The target was a PAS domain-containing protein from Fluviispira sanaruensis.

Target sequence: MMDIIMILSNINNYFDFKEIHTLCPFGQNDMFSIVNILSEVLFASEGLKNFLGITDEEIIGKSSYDFTLQVENHEISETHGKLITEIGIVTKIKFRLIHKSGELFWVESTAKSFTQKNSEDTMFFCLMKQIHCF

Starting nanobody, numbered sequentially along the chain: QVQLVETGGGLVQPGGSLRLSCAASGFTLSRSFIGWARQVPGKGLEWVSYIGLFDYTLYQDSVKGRFTISRDNAKSTVYLQMNSLKPEDTAVYYCATSSGFSKSEPRFDSWGQGTQVTVSS

Backbone model:
């Protein structure tokens, strides 16, 4: 397995973003991340980092659950479990992200699994959109 | 060093119940995929159930609704509650760790000595 530091330095060599875009279209300003099955963040889009007020050093290699509200983490983890066992499905779930300031924001996350070419490991692509709840 | 020690196996009648325990040490249980695989006589090793971060659980289709995996991180112990046991559940059950899945199959990294479960009238 590649360590996190090597993955960060070679991210474009391990992910085919053109292929990922075909599976789940995204734009330059969209909020998305790629995580492994241990929920370690391997990639975070500029849109996501700007939304949370953070840098790569603050999110890459960290648990994605460092940025979600604890009460919702069990439900989030269950959607990840479905992505492991039901290859090809798309999951949707609403939860709160925690900004660097501590402010909470509702998002809807659309997620799909894909296989990392080099390791053949299952990874998750997570596309997030801010939503407003009453 | 990783150590996994299974207990709780035995002989039970069809429809009965058993609870397996796995004492785990040498790694951070709360940050691991850990669970159970079984060796059915005359067949290869097959995964049964795994528990991951924040207690999400995975089950092989043949055991869904009958088996329940749980974890007590303070006691470094994983449990498998097996209800409504059938003769086809007869196997050696291994507690096992995994660091990856490919094509919905876990890769088994470490496992214990196993515990025999026999379901027979």
């Amino acid at each position: 397995m590649m360590d996190i530091i090597m993955i960060l330095s070679n991210i474009n060599n391990y992910f085919d973003f053109k292929e990922i875009h075909t599976l789940c279209p995204f734009g330059q300003n969209d909020m998305f991340s790629i995580v492994n099955i241990l929920s370690e963040v391997l990639f975070a889009s500029e849109g996501l980092k700007n939304f949370l007020g953070i840098t790569d050093e603050e999110i890459i290699g960290k648990s994605s659950y460092d940025f979600t509200l604890q009460v919702e983490n069990h439900e989030i983890s269950e959607t990840h479990g479905k992505l492991i066992t039901e290859i090809g499905i798309v999951t949707k779930i609403k939860f709160r992200l925690i900004h660097k300031s501590g402010e909470l924001f509702w998002v809807e996350s659309t997620a799909k699994s894909f296989t990392q070419k080099n390791s053949e490991d299952t990874m998750f692509f997570c596309l997030m959109k801010q939503i407003h709840c009453f | 060093q990783v150590q996994l020690v299974e207990t709780g196996g035995g002989l039970v009648q069809p429809g009965g119940s058993l609870r397996l325990s796995c004492a785990a040490s040498g790694f951070t249980l709360s940050r691991s995929f850990i669970g159970w695989a079984r060796q059915v006589p005359g067949k290869g090793l097959e995964w049964v159930s795994y528990i991951g971060l924040f207690d999400y659980t995975l089950y092989q289709d043949s055991v869904k609704g009958r088996f329940t995996i749980s974890r007590d991180n303070a006691k470094s112990t994983v449990y498998l509650q097996m209800n409504s046991l059938k003769p086809e559940d007869t196997a050696v059950y291994y507690c096992a760790t995994s660091s990856g899945f490919s094509k919905s199959e876990p890769r088994f990294d470490s496992w214990g000595q196993g515990t025999q479960v026999t379901v027979s009238s």

Every structure and every effect on binding here was a computational prediction, not a measurement.

The first trial was S104->R, in the binder's CDR3, where the serine hydrogen-bonded to the backbone of target I84. Think of this edit as a predicted upgrade to binding, and it gave us the new parent. The arginine gave up that bond and lay against target I87, while binder Y56 picked up target I84. Arginine's long hydrocarbon stem probably reached a nonpolar surface that serine could not.

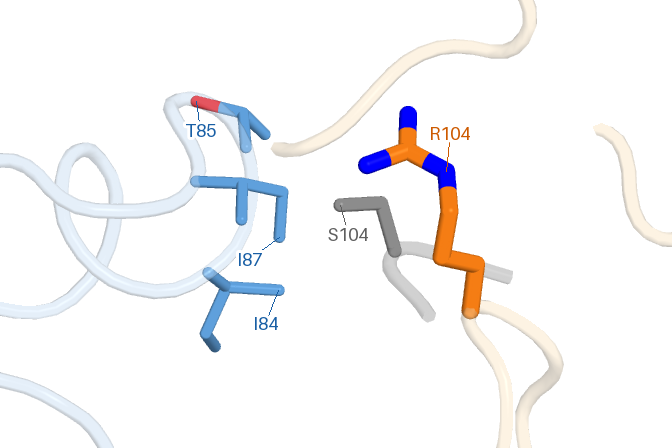
S104->R beside target I84, T85 and I87, with the old side chain gray, the new one orange and target residues blue. Only one of the repeated predictions is pictured each time, with dashes for its possible hydrogen bonds; the text follows the consensus of the predictions, so the two can differ.

Next came F101->W/S102->T. Binder F101 rested on target I37 and I84 and hydrogen-bonded through its backbone to T122, while binder S102 touched target E120 and bonded to its backbone. Swapping in the pair left a stronger predicted binder, which became the parent. Tryptophan kept all of phenylalanine's contacts, and threonine lost the hydrogen bond but met both E120 and D121. Either larger side chain may have improved the fit.

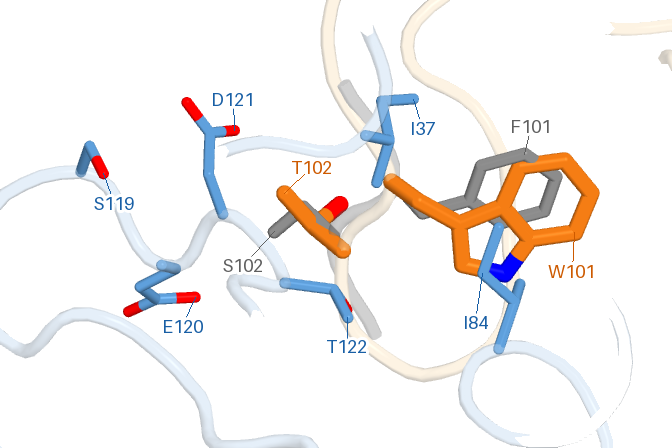
F101->W/S102->T with target I37, I84 and S119 through T122.

Trial three was G100->N/W101->R/R107->K. Binder G100 grazed target I37 and D121, W101 sat on I37 and I84, and R107 formed a salt bridge with D121. This variant was predicted to be far less able to bind, and the parent stayed. It could not be placed reliably on the target. Putting a charge against two isoleucines was a plausible cause, though the other edits could have contributed.

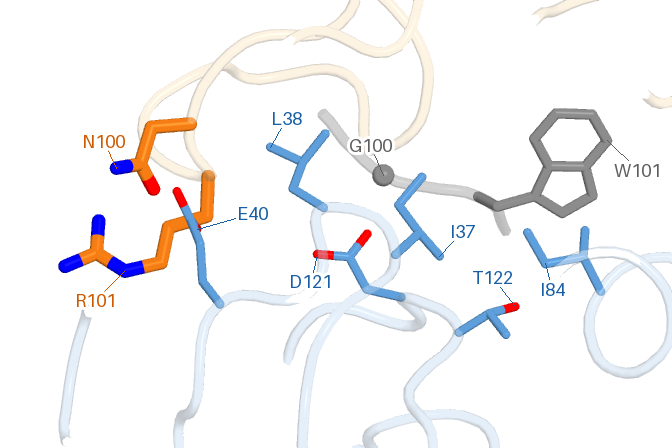
W101->R and G100->N laid onto the parent's pose, near target I37, I84, D121 and T122.

Trial four tried F54->L/Y56->H/R104->Y. In CDR2, binder F54 contacted target Y65, N73 and H74, and Y56 covered S77, E78, G81 and I84. Binder R104 lay on target I87. The computed result was a large downgrade, so the edits were dropped. No dependable complex emerged. Shrinking both aromatic side chains may have removed too much of the surface covering the target's helices.

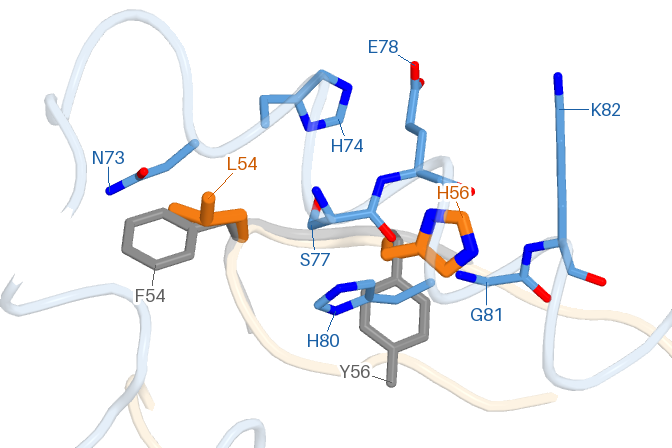
Y56->H and F54->L laid onto the parent's pose, near target N73, H74, S77, E78 and G81.

Then came F33->R/S98->E. Binder F33, in CDR1, leaned on target I37, and S98 brushed L38. Swapping these in left a much weaker predicted binder, and we kept the parent. The binding position became uncertain, perhaps because two charged side chains now faced a greasy loop that could not compensate them for shedding water.

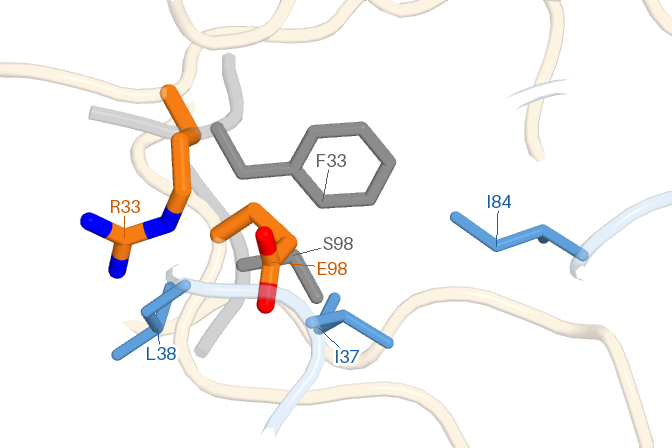
F33->R/S98->E with target I37, L38 and I84.

Trial six was F33->N/G52->L, replacing the binder's ring against target I37 and a glycine with no steady contact. The variant was predicted to be far better able to bind, and it took over as parent. N33 hydrogen-bonded to the backbone of target I37 and touched L38, while L52 reached target H80. Binder R31 gained a salt bridge to target D66, and Y56 traded its I84 contact for a backbone hydrogen bond to S77. Trimming one side chain and growing another may have reseated the binder, but neither edit was tested alone.

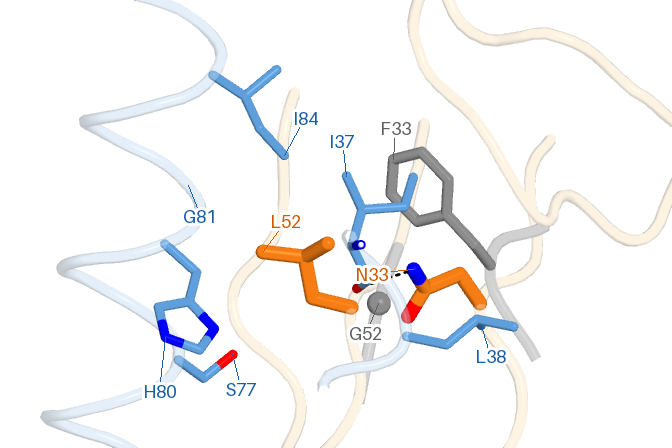
F33->N/G52->L with target I37, L38, S77, H80, G81 and I84.

Trial seven returned to CDR3 with S99->L/T102->R/K103->H. Binder S99 skimmed target I37 and L38, T102 rested against E120 and D121, and K103 just reached E120. Think of this set as a predicted downgrade, and it was not kept. Yet R102 made a salt bridge with target D121 and a hydrogen bond to the S119 backbone, H103 bonded to E120, and L99 remained peripheral. The contacts did not explain the loss.

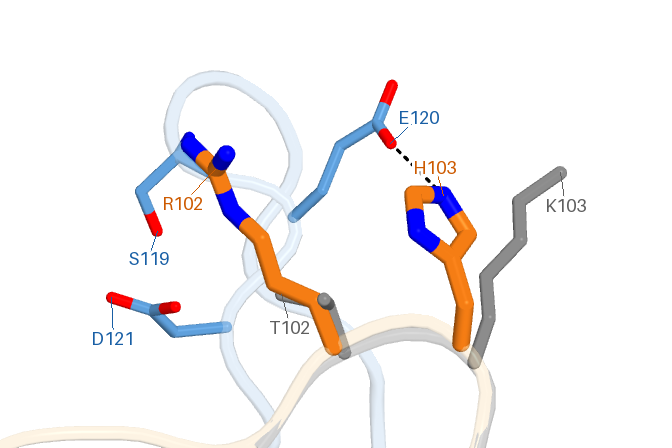
T102->R and K103->H beside target S119, E120 and D121.

Trial eight was L53->V/D55->G. Binder L53 nestled against target L38 and Y65 and made a backbone hydrogen bond to S77, whereas D55 only brushed H74 and S77. The swap left a weaker predicted binder, so the parent stood. V53 had no steady contact, and G55 stayed marginal. Binder Y56 lost its bond to target S77, and L58 lost G81. A flexible glycine may have loosened CDR2, although the pair was not separated.

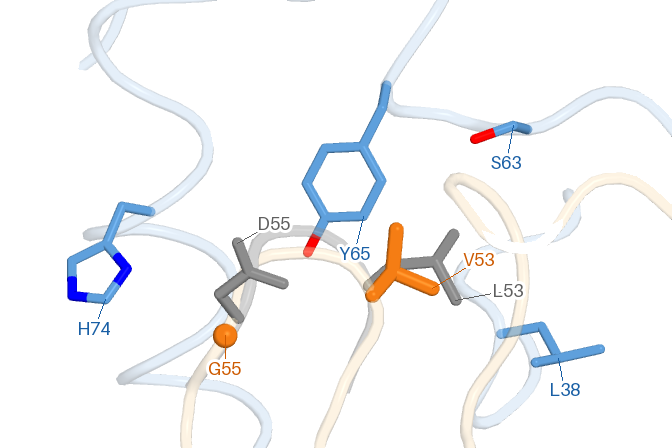
L53->V/D55->G with target L38, S63, Y65 and H74.

Trial nine combined D55->T/Y56->N/R104->S. Binder D55 sat at the edge of target H74 and S77, Y56 spanned S77, E78 and G81, and R104 touched I87. This variant was expected to be much less able to bind and was set aside. T55 merely grazed H74, N56 lost G81 and the S77 bond, and S104 made no lasting contact. Binder L52 and L53 also let go of target H80 and L38, respectively. The shorter side chains at 56 and 104 probably covered too little.

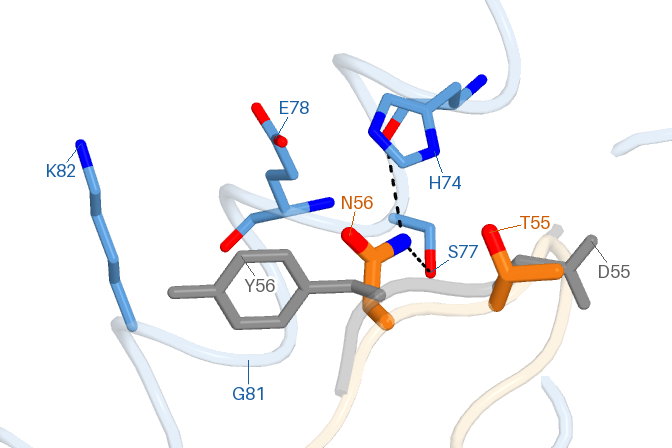
Y56->N and D55->T with target H74, S77, E78, G81 and K82.

Trial ten was L53->T alone, changing the binder leucine against target L38 and Y65. Think of it as a roughly neutral edit for predicted binding, with the parent retained. Threonine lost both nonpolar contacts but preserved the backbone hydrogen bond to target S77, suggesting that the main chain mattered more here than the side chain.

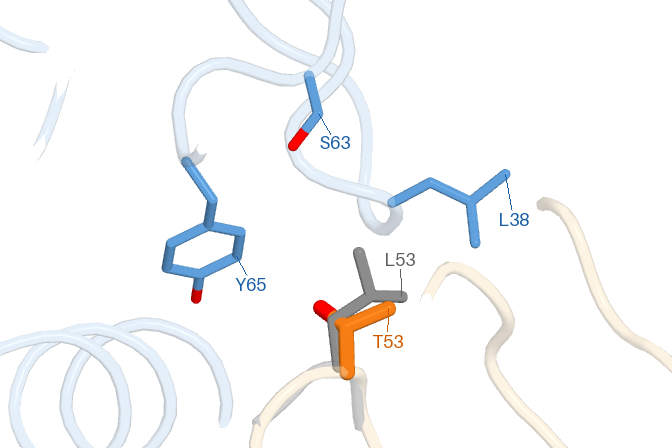
L53->T near target L38, S63 and Y65.

Trial eleven was L53->V/Y56->W/E105->R. Binder L53 met target L38, Y65 and S77, Y56 lay along S77, E78 and G81, and E105 had no steady partner. Swapping these in gave a stronger predicted binder and a new parent. This time V53 kept all of leucine's contacts, so valine itself seemed tolerable. W56 held S77 and E78 but not G81, and R105 made no stable contact. The broader ring or the added positive charge might have helped, but the contacts did not settle it.

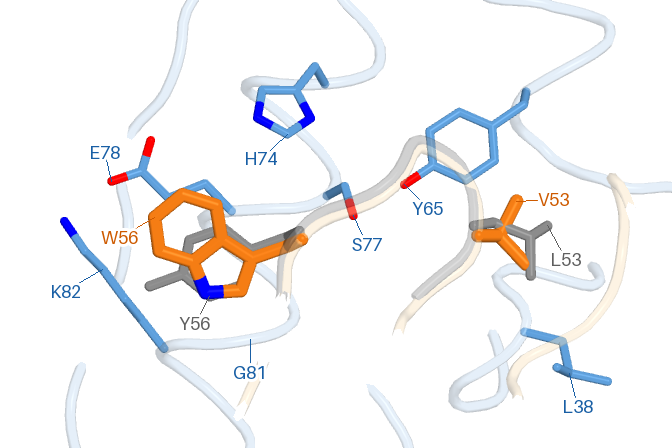
Y56->W and L53->V with target L38, Y65, S77, E78 and G81.

Trial twelve tried D55->H/R107->Y. Binder D55 lightly touched target H74 and S77, and R107 paired with D121. The variant was predicted to be far less able to bind, and we discarded it. Tyrosine could not replace the salt bridge, and H55 only skimmed S77. Binder V53 lost target L38 and its S77 bond, and F54 lost a contact with Q70. Both the missing charge pair and a disturbed CDR2 were likely suspects.

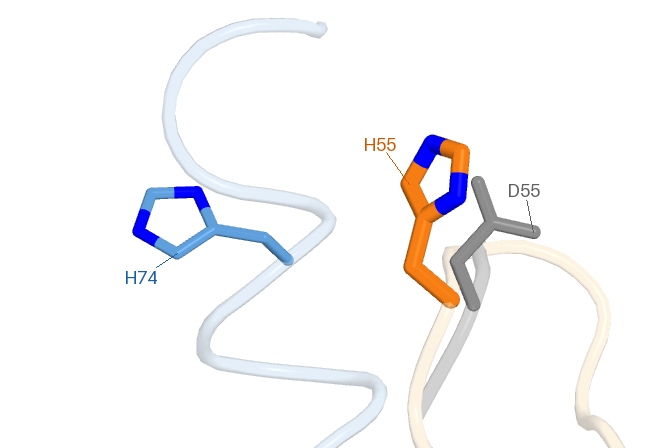
D55->H beside target H74.

Next was N33->Y/S99->N. Binder N33 bonded to the backbone of target I37 and touched L38, while S99 grazed both. The prediction was a large downgrade, and the parent was unchanged. No trustworthy arrangement was found. Tyrosine presumably could not reproduce asparagine's short hydrogen bond, and the larger residue at 99 may have added crowding.

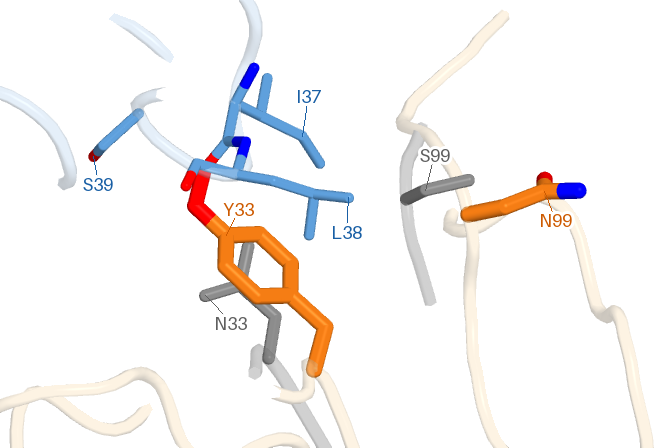
N33->Y/S99->N with target I37, L38 and S39.

Trial fourteen was N33->D, changing only the binder amide that bonded to target I37. This swap left a far weaker predicted binder and was not adopted. The complex could no longer be modelled with confidence. Aspartate is about the same size as asparagine, but it is charged and lacks a side-chain hydrogen-bond donor, so it probably suited neither the backbone nor the nonpolar surroundings.

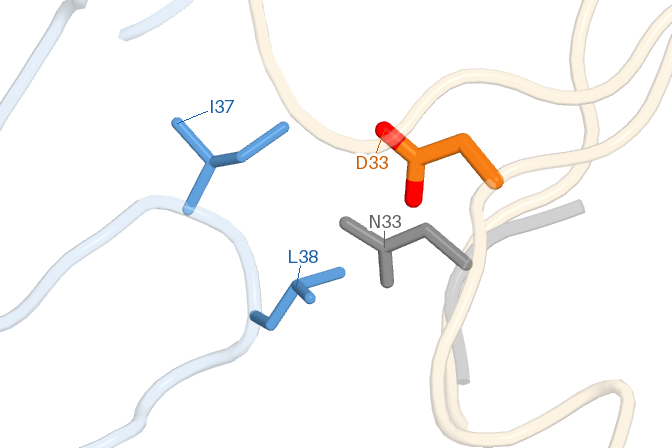
N33->D beside target I37 and L38.

Trial fifteen was G100->I/R107->T. Binder G100 lay just within reach of target I37 and D121, and R107 supplied the salt bridge to D121. The variant was expected to be much less able to bind, so the parent remained. Its placement was unresolved. As in trial three, both positions had changed together, so crowding at the glycine and loss of the arginine could not be told apart.

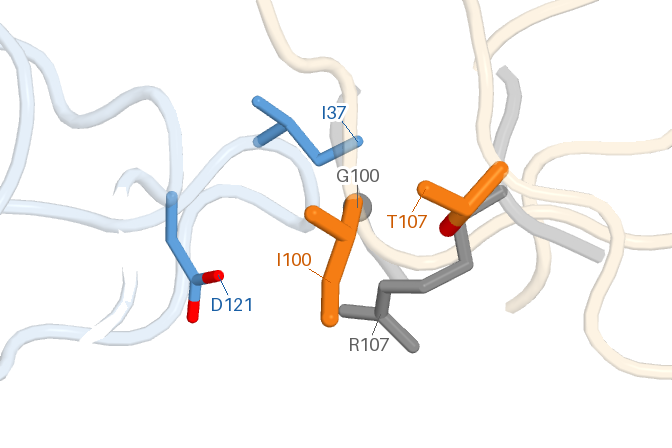
G100->I/R107->T with target I37 and D121.

Trial sixteen was L52->D/V53->I/F54->I. Binder L52 touched target H80, V53 met L38, Y65 and S77, and F54 lay among Y65, Q70, N73 and H74. Think of this set as a steep predicted downgrade, which we left behind. It gave no reliable binding geometry. Since position 53 had tolerated several side chains, the new charge at 52 and the missing ring at 54 were likelier causes.

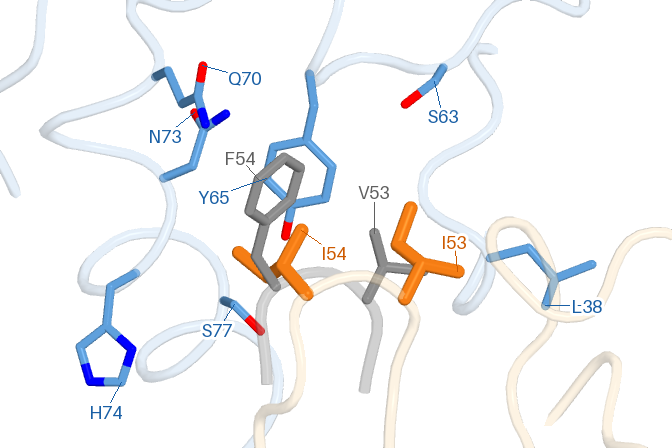
F54->I and V53->I with target L38, Y65, Q70, N73, H74 and S77.

Then came S99->E, at the binder serine that brushed target I37 and L38. Swapping it in left a much weaker predicted binder, and the parent held. Glutamate pressed against L38, probably an unwelcome place for a charge. Leucine and asparagine had also appeared here in losing variants, so size may have mattered too.

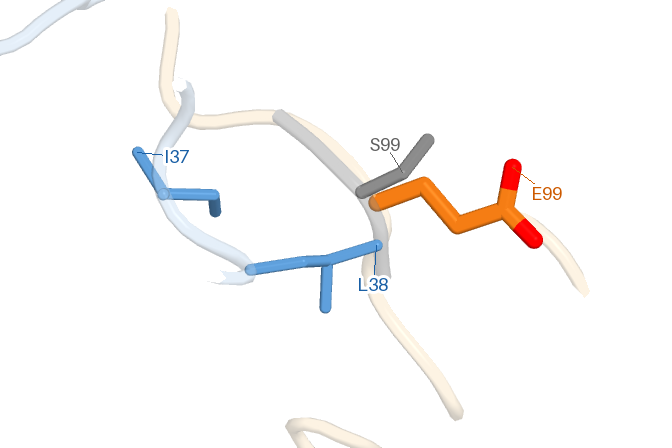
S99->E beside target I37 and L38.

Trial eighteen was D55->N/L58->S. Binder D55 skimmed target H74 and S77, and L58 covered G81 and T85. This variant was predicted to be far less able to bind and was not kept. N55 stayed marginal, and S58 scarcely reached T85. Binder W56 shifted from target S77 toward G81 and T85, and W101 gained a bond to the I84 backbone, but V53 lost L38 and F54 lost Q70. Removing the leucine may have left a gap that pulled CDR2 out of position.

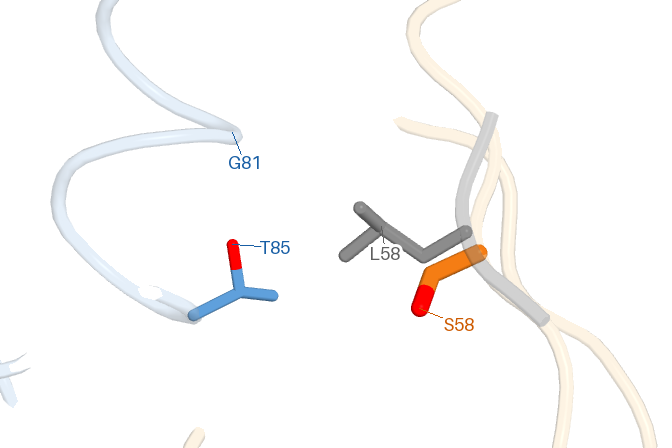
L58->S beside target G81 and T85.

The best design overall came from trial eleven. It carried F33->N/G52->L/L53->V/Y56->W/F101->W/S102->T/S104->R/E105->R and was predicted to bind far better than the start, with a confidently modelled interface.

Final sequence: QVQLVETGGGLVQPGGSLRLSCAASGFTLSRSNIGWARQVPGKGLEWVSYILVFDWTLYQDSVKGRFTISRDNAKSTVYLQMNSLKPEDTAVYYCATSSGWTKRRPRFDSWGQGTQVTVSS

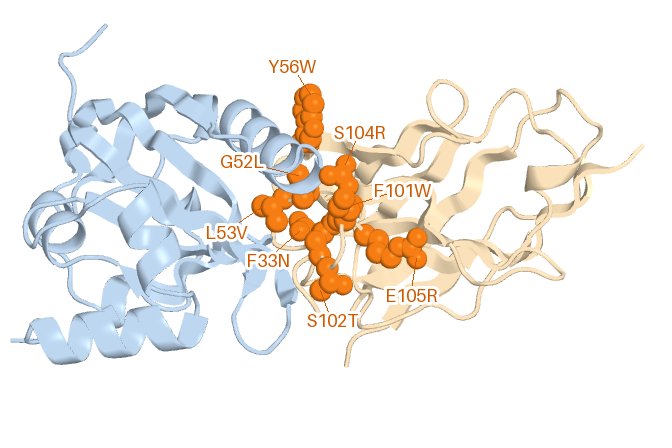
The final complex, with the target pale blue, the binder pale orange and the side chains that differ from the start as orange spheres.

So what did this target want? Along its helices, the predictions favored aromatic and nonpolar cover from the binder: L52 on H80, F54 on Y65, Q70 and N73, W56 on S77 and E78, and L58 on G81 and T85. Position 53 offered some freedom, while keeping its backbone bond to target S77. At the target's I37 and L38 loop, they favored a small neutral hydrogen-bond donor, binder N33, and a large ring, W101, which also reached target I84 and T122. Around these sat binder T102 against target E120 and D121, and three arginines: R31 pairing with target D66, R107 pairing with D121, and R104 lying on I87.

The predictions argued most directly against negative charge at binder 33 or 99. They also disfavored enlarging binder S99 or G100, shrinking F54, W56 or L58, and replacing D55 or R107, though that evidence came mostly from combined edits. Extra polar contacts alone did not guarantee better predicted binding.